User: The target is a YdhG-like domain-containing protein from Rhodobacterales.

Target sequence: MAEDPDSYIADQPVAQARALRRLRNFLADRIAHAGVAVEEAMSYGMPGFRVLSGPGRGKMLLGYAGWQAHLAIYPHSGSVLAQMHAETRGMSQTNSALHVAIGDLPPEAVVDRMIQLRLQEIGRPPAP

Starting minibinder sequence: MTVLKLLKKIKELFEEQREEHKEDKETVRIASMLIKMASKAIKGGGKGIEELIKEVEKYVDDDNSDIIVDVIVNKYKDYLKQ

Backbone model:
């Protein structure tokens, strides 16, 4: 079982691993843009970003995974994507996962909104 | 990956779910039931995994369980395609 995000990604098939590194860097950039201090962590066997300080400390902000047919981004909530239908129109998803084609990135605005909604759930006001 | 390794990972996911939501009695009850089903499938050499997956899928719209339902369903799809 992978103990950290680097190990998880290294265990993926080559195409998924390459795409996951791009997705990881992209998500880290959007989280930094939101001004939230996080650490990388594993939760439910998947890599992600856990809030380090302030309201919501210790909770997962975002997770991500590689699957055979796609990548997925998880706001660790069944309610976040339900509030984003206008932003995610036409994108493959479940209640808890936004799907990303291998080799693609989601729009920055979609990830920014996902972060904003997840922060609201865990007791943090969204960044202005 | 073998069916037994998959079942052990599914069991671990619900153990993590139960601890994460330990103050929610309904979530604990559901996780405990699914852990028992996974344990039975492990004891039976993997027999019963399809029944377990169908039971897990019943919680795809449950706010507390939906992430691990998604994870398990994708792990199973990947296992079937290997």
């Amino acid at each position: 079982m992978a103990e950290d995000p680097d190990s998880y990604i290294a265990d993926q098939p080559v195409a998924q691993a390459r795409a996951l590194r791009r997705l990881r860097n992209f998500l880290a950039d959007r989280i930094a843009h939101a001004g939230v201090a996080v650490e990388e962590a594993m939760s439910y066997g998947m890599p992600g970003f856990r809030v380090l300080s302030g309201p919501g400390r210790g909770k997962m902000l975002l997770g991500y995974a590689g699957w055979q047919a796609h990548l997925a981004i998880y706001p660790h909530s069944g309610s976040v994507l339900a509030q984003m239908h206008a932003e995610t129109r036409g994108m493959s998803q479940t209640n808890s996962a936004l799907h990303v084609a291998i080799g693609d990135l989601p729009p920055e605005a979609v990830v920014d909104r996902m972060i904003q909604l997840r922060l609201q759930e865990i007791g943090r006001p969204p960044a202005p | 990956m073998t069916v037994l390794k998959l079942l052990k990972k599914i069991k671990e996911l619900f153990e993590e779910q139960r601890e994460e939501h330990k103050e929610d009695k309904e979530t604990v009850r559901i996780a405990s039931m699914l852990i028992k089903m996974a344990s039975k499938a492990i004891k039976g050499g993997g027999k019963g995994i399809e029944e377990l997956i169908k039971e897990v899928e019943k919680y795809v719209d449950d706010d507390n369980s939906d992430i691990i339902v998604d994870v398990i369903v994708n792990k199973y799809k990947d296992y079937l395609k290997q």

Advisor: All structures here, and all verdicts on whether a mutation strengthens, weakens or preserves binding, are computed rather than measured.

User: With the starting binder as the template, would D70→Y hurt its grip on the target?

Advisor: Yes, it is predicted to weaken binding greatly. D70, on the binder's helix 4, hydrogen-bonds to target Y74 and T94 and rests against Y74. The mutant has no reliable pose, but a bulky ring plausibly fits poorly where a short polar side chain sat.

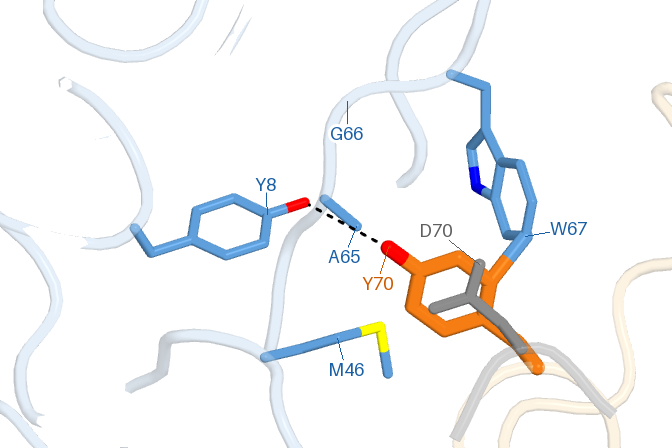
D70→Y, with the old side chain gray, the new one orange, and target Y8, M46, A65, G66 and W67 blue. In every panel, a dashed line is a polar contact in that particular model; the text goes by what most predictions agree on, which may be fewer bonds.

User: Would E12→D with D70→N bind any differently from the template?

Advisor: Yes, more weakly, by prediction. Position 12, on helix 1, grazes target M1 either way, and N70 keeps the aspartate's contacts. Binder D63 and D66 even add hydrogen bonds, so the contacts don't explain the loss. The missing charge at 70 may matter, but this step doesn't isolate it.

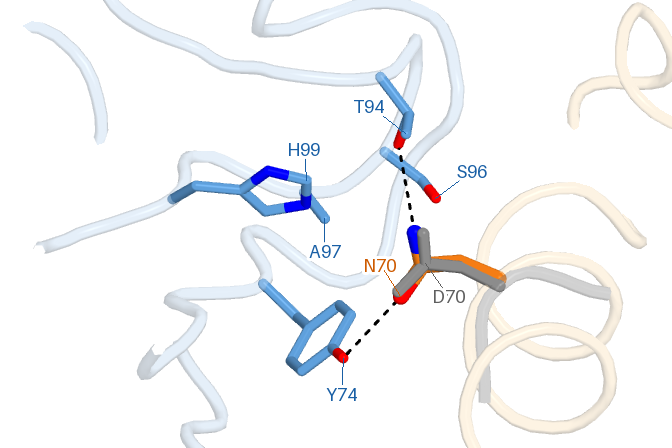
D70→N with target Y74, T94, S96, A97 and H99.

User: Should D70→V with N74→F be considered a gain-of-binding variant?

Advisor: No, it loses much of its predicted binding. Binder N74 lies against target W67, which might suit phenylalanine, but the pair cannot be placed with confidence. One likely cause is that valine cannot make D70's hydrogen bonds.

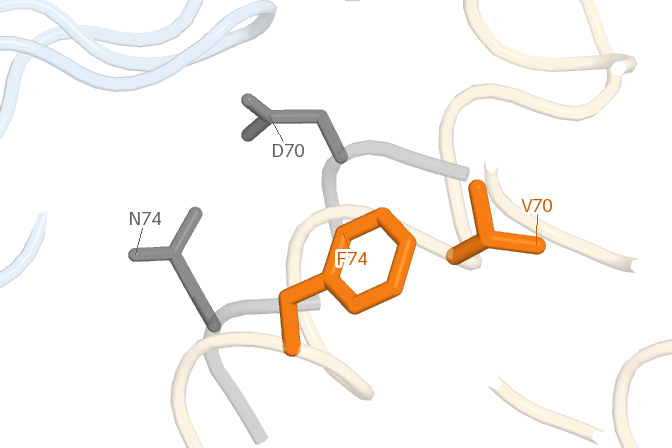
Close-up of D70→V and N74→F on the binder.

User: Quick check on E20→N with I67→K: gain, loss, or wash?

Advisor: A large predicted loss. Binder E20 only brushes target Y44, whereas I67, on helix 4, nestles among target Y44, M46, Y74 and H76. The new contacts are uncertain, though burying a charge in that largely nonpolar pocket is probably costly.

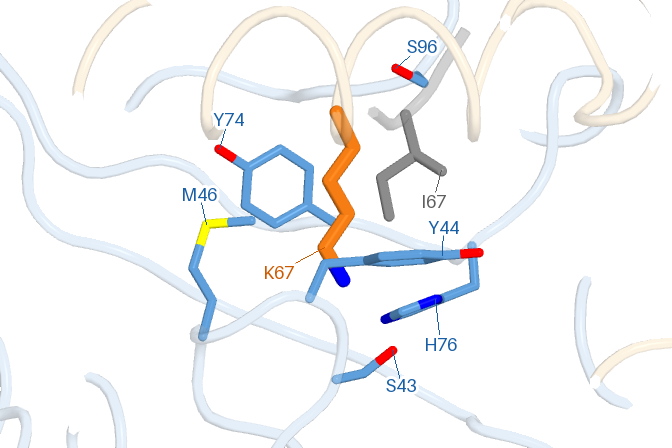
I67→K with target S43, Y44, M46, Y74, H76 and S96.

User: Does E16→Q with D70→M leave affinity intact?

Advisor: No, computed affinity drops sharply. Binder E16 lies against target Y44 and hydrogen-bonds to its backbone. Glutamine could in principle do likewise, while methionine cannot replace D70's polar bonds. With no dependable model of the complex, that remains an inference.

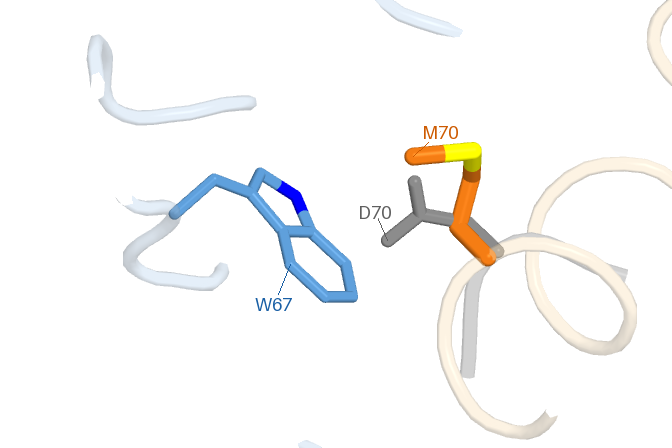
D70→M with target W67.

User: Would L13→E with K81→L hurt the binder's grip?

Advisor: Yes, binding is expected to weaken severely. Binder L13, on helix 1, presses on target Y44, and K81, at the end of helix 4, on target Q68. No trustworthy pose emerges. A carboxylate is probably a poor substitute for leucine beside an aromatic ring, though either mutation could contribute.

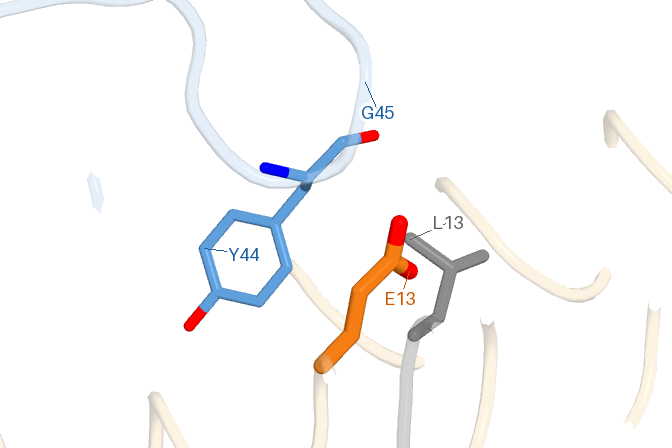
L13→E with target Y44 and G45.

User: Would E16→R with D66→K bind any differently?

Advisor: Yes, far more weakly in the prediction. Binder D66, on helix 4, hydrogen-bonds to the backbone of target G78 and, through its own backbone, to S96, while E16 holds target Y44. The mutant's placement is unresolved, but swapping both acids for long, positive side chains may disrupt those loop contacts.

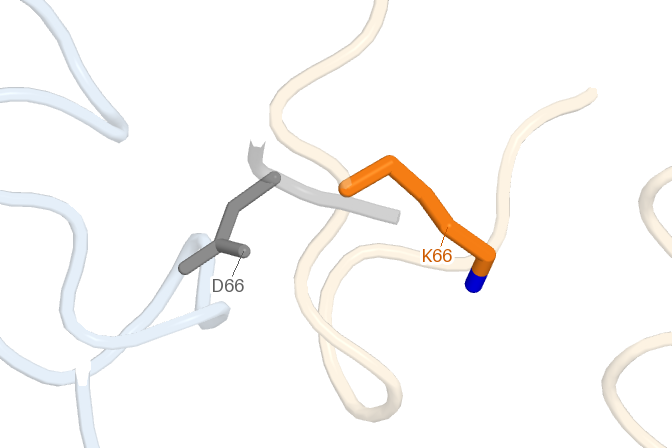
Close-up of D66→K on the binder.

User: Does D70→T with N74→Y count as a gain of binding?

Advisor: No, predicted binding falls steeply, and no convincing complex forms. Threonine is polar, but may not reach both target Y74 and T94 as aspartate does. The binder's new tyrosine could also crowd target W67.

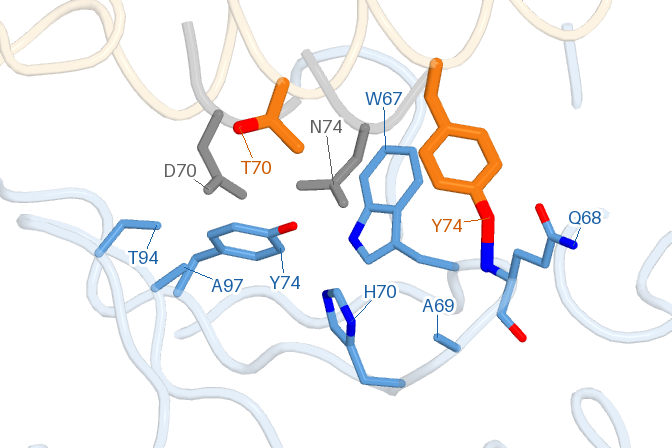
D70→T and N74→Y with target W67, Q68, H70, Y74 and T94.

User: E16→Q with D70→G: gain, loss, or wash?

Advisor: A heavy predicted loss, again without a reliable pose. Glycine has no side chain to offer target Y74 or T94 and may loosen helix 4, although E16→Q could share the blame. The starting binder is still the template.

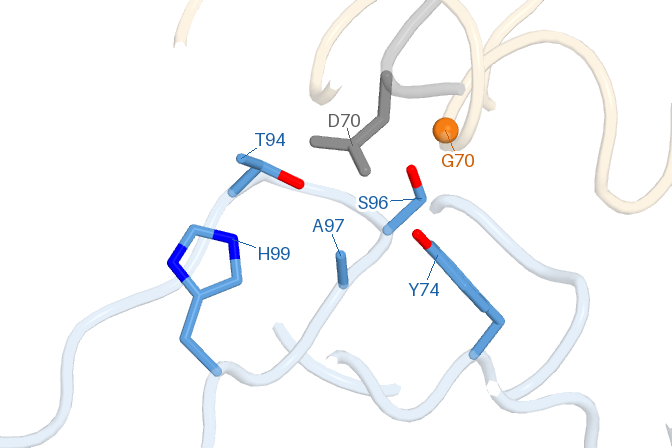
D70→G with target Y74, T94, S96, A97 and H99.

User: Does D63→V leave affinity unchanged?

Advisor: No, predicted affinity actually increases, and this variant becomes the template. Position 63, in the binder loop before helix 4, only skims target G78 and S79 with either residue, so the contacts offer no clear reason. Perhaps valine is easier than a charged group to shield from water there.

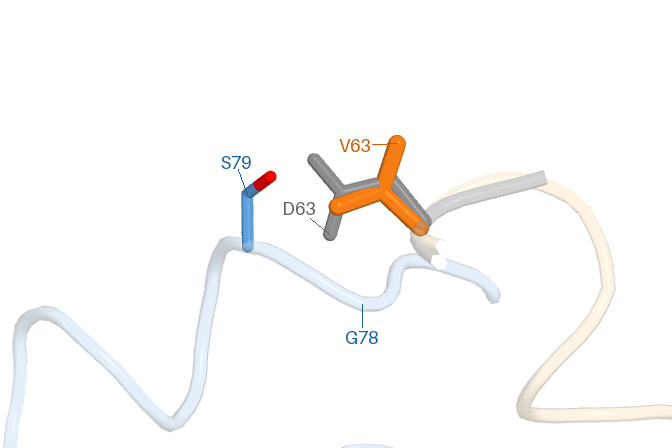
D63→V with target G78 and S79.

User: Would K5→E with I67→Q hurt the new template's grip?

Advisor: Yes, modelled binding is much weaker. Binder position 5 has no steady target contact before or after. Q67 keeps isoleucine's neighbours and adds a hydrogen bond to target H76, and binder E20 gains bonds to target Y44 and H76. However, binder D70 loses its bond to target T94, and L13 and K81 lose their packing against target M1 and Q68. New hydrogen bonds apparently don't make up for a polar group in this pocket.

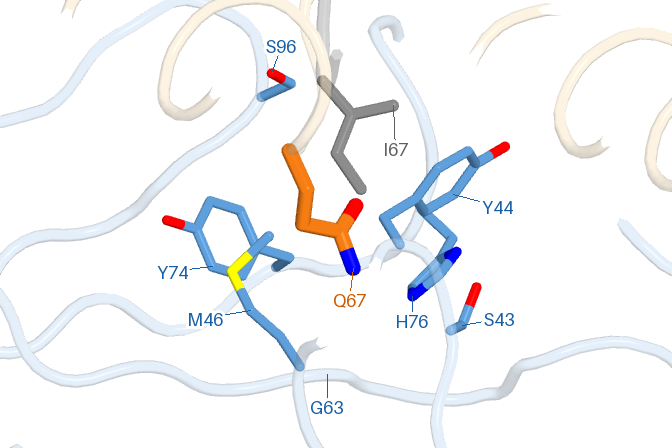
I67→Q with target Y44, M46, G63, Y74 and H76.

User: Would K9→Q with K81→N bind any differently from the template?

Advisor: Yes, far more strongly by prediction, so both join the template. On helix 1, Q9 settles against target M1, which lysine hardly reached, and binder E12 now packs there too. N81 trades lysine's packing against target Q68 for a hydrogen bond from its own backbone, while binder Q17 loses its bond to target Y44. Shorter, neutral side chains may seat both ends of the interface better, but neither mutation can be credited alone.

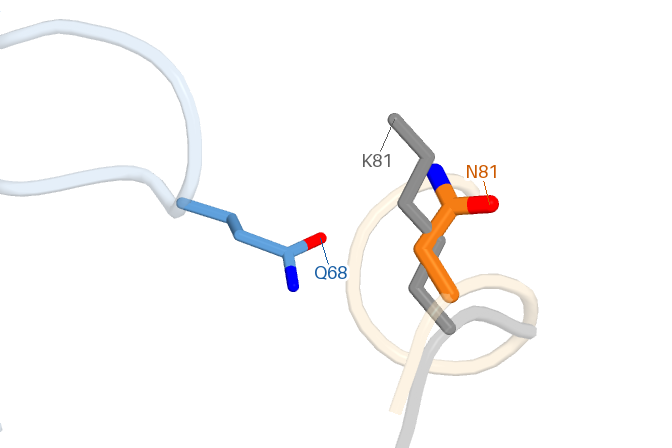
K81→N with target Q68.

User: Should E16→I with I67→Q be considered a gain-of-binding variant?

Advisor: No, it shows a large computed loss. I16 still touches target Y44 but gives up glutamate's hydrogen bonds to target S43 and the Y44 backbone. Q67 bonds to target H76 but leaves M46. Binder D70 again loses target T94, and Q9 loses M1. Each mutation seems to bring unsuitable chemistry, nonpolar at a polar site and the reverse.

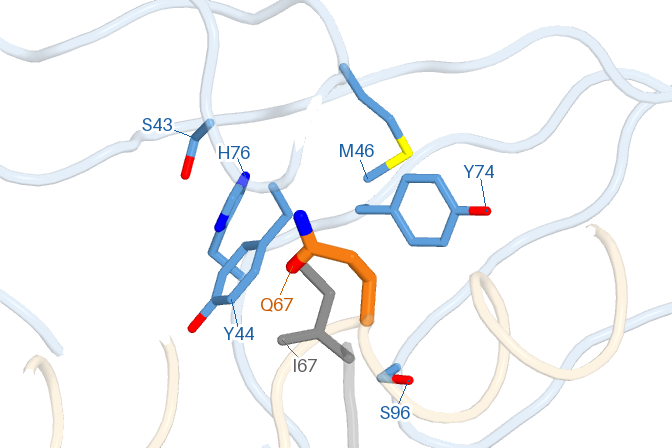
I67→Q with target S43, Y44, M46, Y74, H76 and S96.

User: Quick check on L13→I: gain, loss, or wash?

Advisor: A predicted wash, so the template keeps leucine. Isoleucine holds on to target Y44 but lets go of M1. Binder Q17, V60 and V71 gain contacts with target Y44, N95 and Y74 respectively, which may compensate.

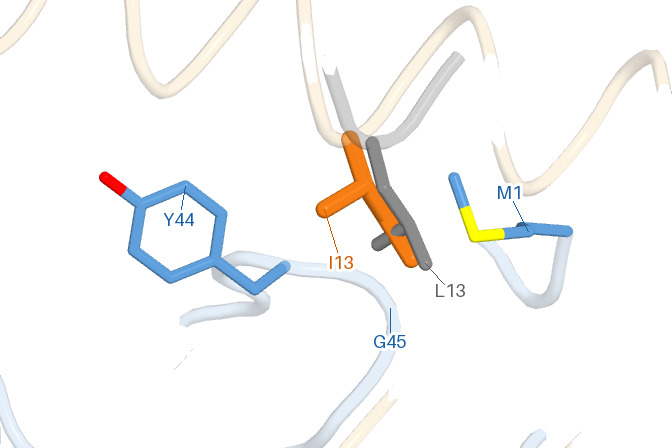
L13→I with target M1, Y44 and G45.

User: Does L13→I together with E20→N leave affinity where it is?

Advisor: No, expected affinity rises, and both enter the template. I13 again keeps target Y44 and loses M1. Where E20 only grazed target Y44 and K59, N20 hydrogen-bonds to Y44. Binder Q17 regains its bond to that tyrosine, while V63 and V71 pack against target G78 and Y74. Since L13→I alone is neutral, the gain points to N20, at least alongside I13. That also suggests I67→K drove the loss in the earlier step containing E20→N.

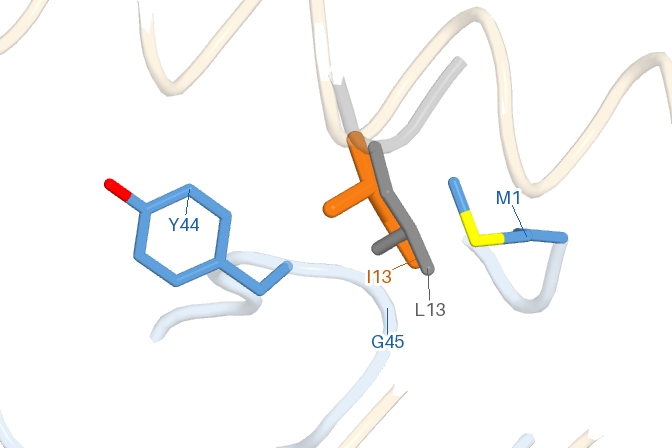
L13→I beside target M1, Y44 and G45.

User: Would E12→M hurt the binder's grip?

Advisor: No, predicted binding holds about steady, and the template keeps E12. Both side chains lie against target M1, which suggests that this contact doesn't depend on charge.

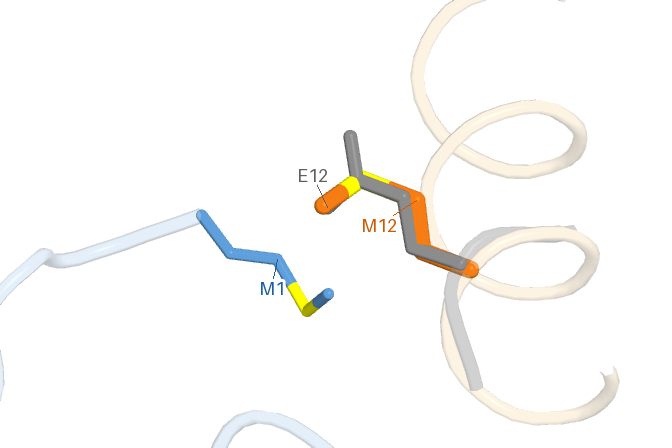
E12→M with target M1.

User: Which design ranks best overall, and what does this target want from a binder?

Advisor: The best carries K9→Q, L13→I, E20→N, D63→V and K81→N. It has a confidently modelled interface and is predicted to bind far better than the start.

Final sequence: MTVLKLLKQIKEIFEEQRENHKEDKETVRIASMLIKMASKAIKGGGKGIEELIKEVEKYVDDVNSDIIVDVIVNKYKDYLNQ

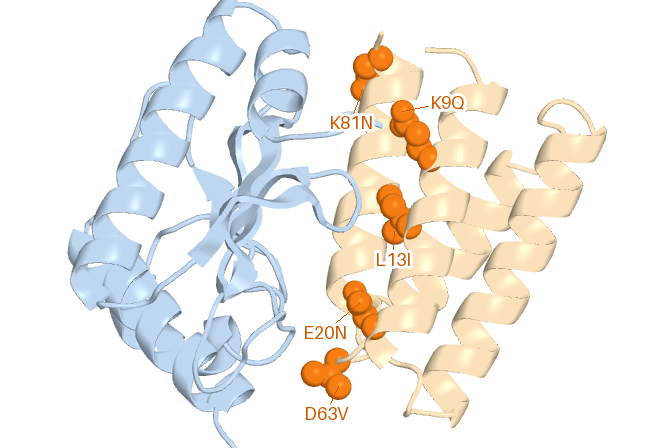
The final complex, with the target pale blue, the binder pale orange and side chains that differ from the start as orange spheres.

The predictions favor a nonpolar centre on helix 4, with binder I67, I68 and V71 covering the patch formed by target Y44, M46, W67, Y74 and H76. Beside it they favor aspartate at 70, bonded to target Y74 and T94. Every variant replacing it fares worse, although only tyrosine is tried alone. Further along, binder N74, K75 and D78 lie against target W67.

On helix 1, they favor surrounding target Y44 with leucine or isoleucine at 13 and hydrogen-bonding side chains at E16, Q17 and N20. At the edges, they lean toward uncharged residues at binder 9, 63 and 81: glutamine by target M1, valine by G78 and asparagine by Q68.

Judging from paired mutations, they disfavor lysine or glutamine at 67, an acid at 13, isoleucine at 16, and positive charges at 16 and 66 together. An extra hydrogen bond is no guarantee of better predicted binding, especially when it puts a polar group in the nonpolar centre.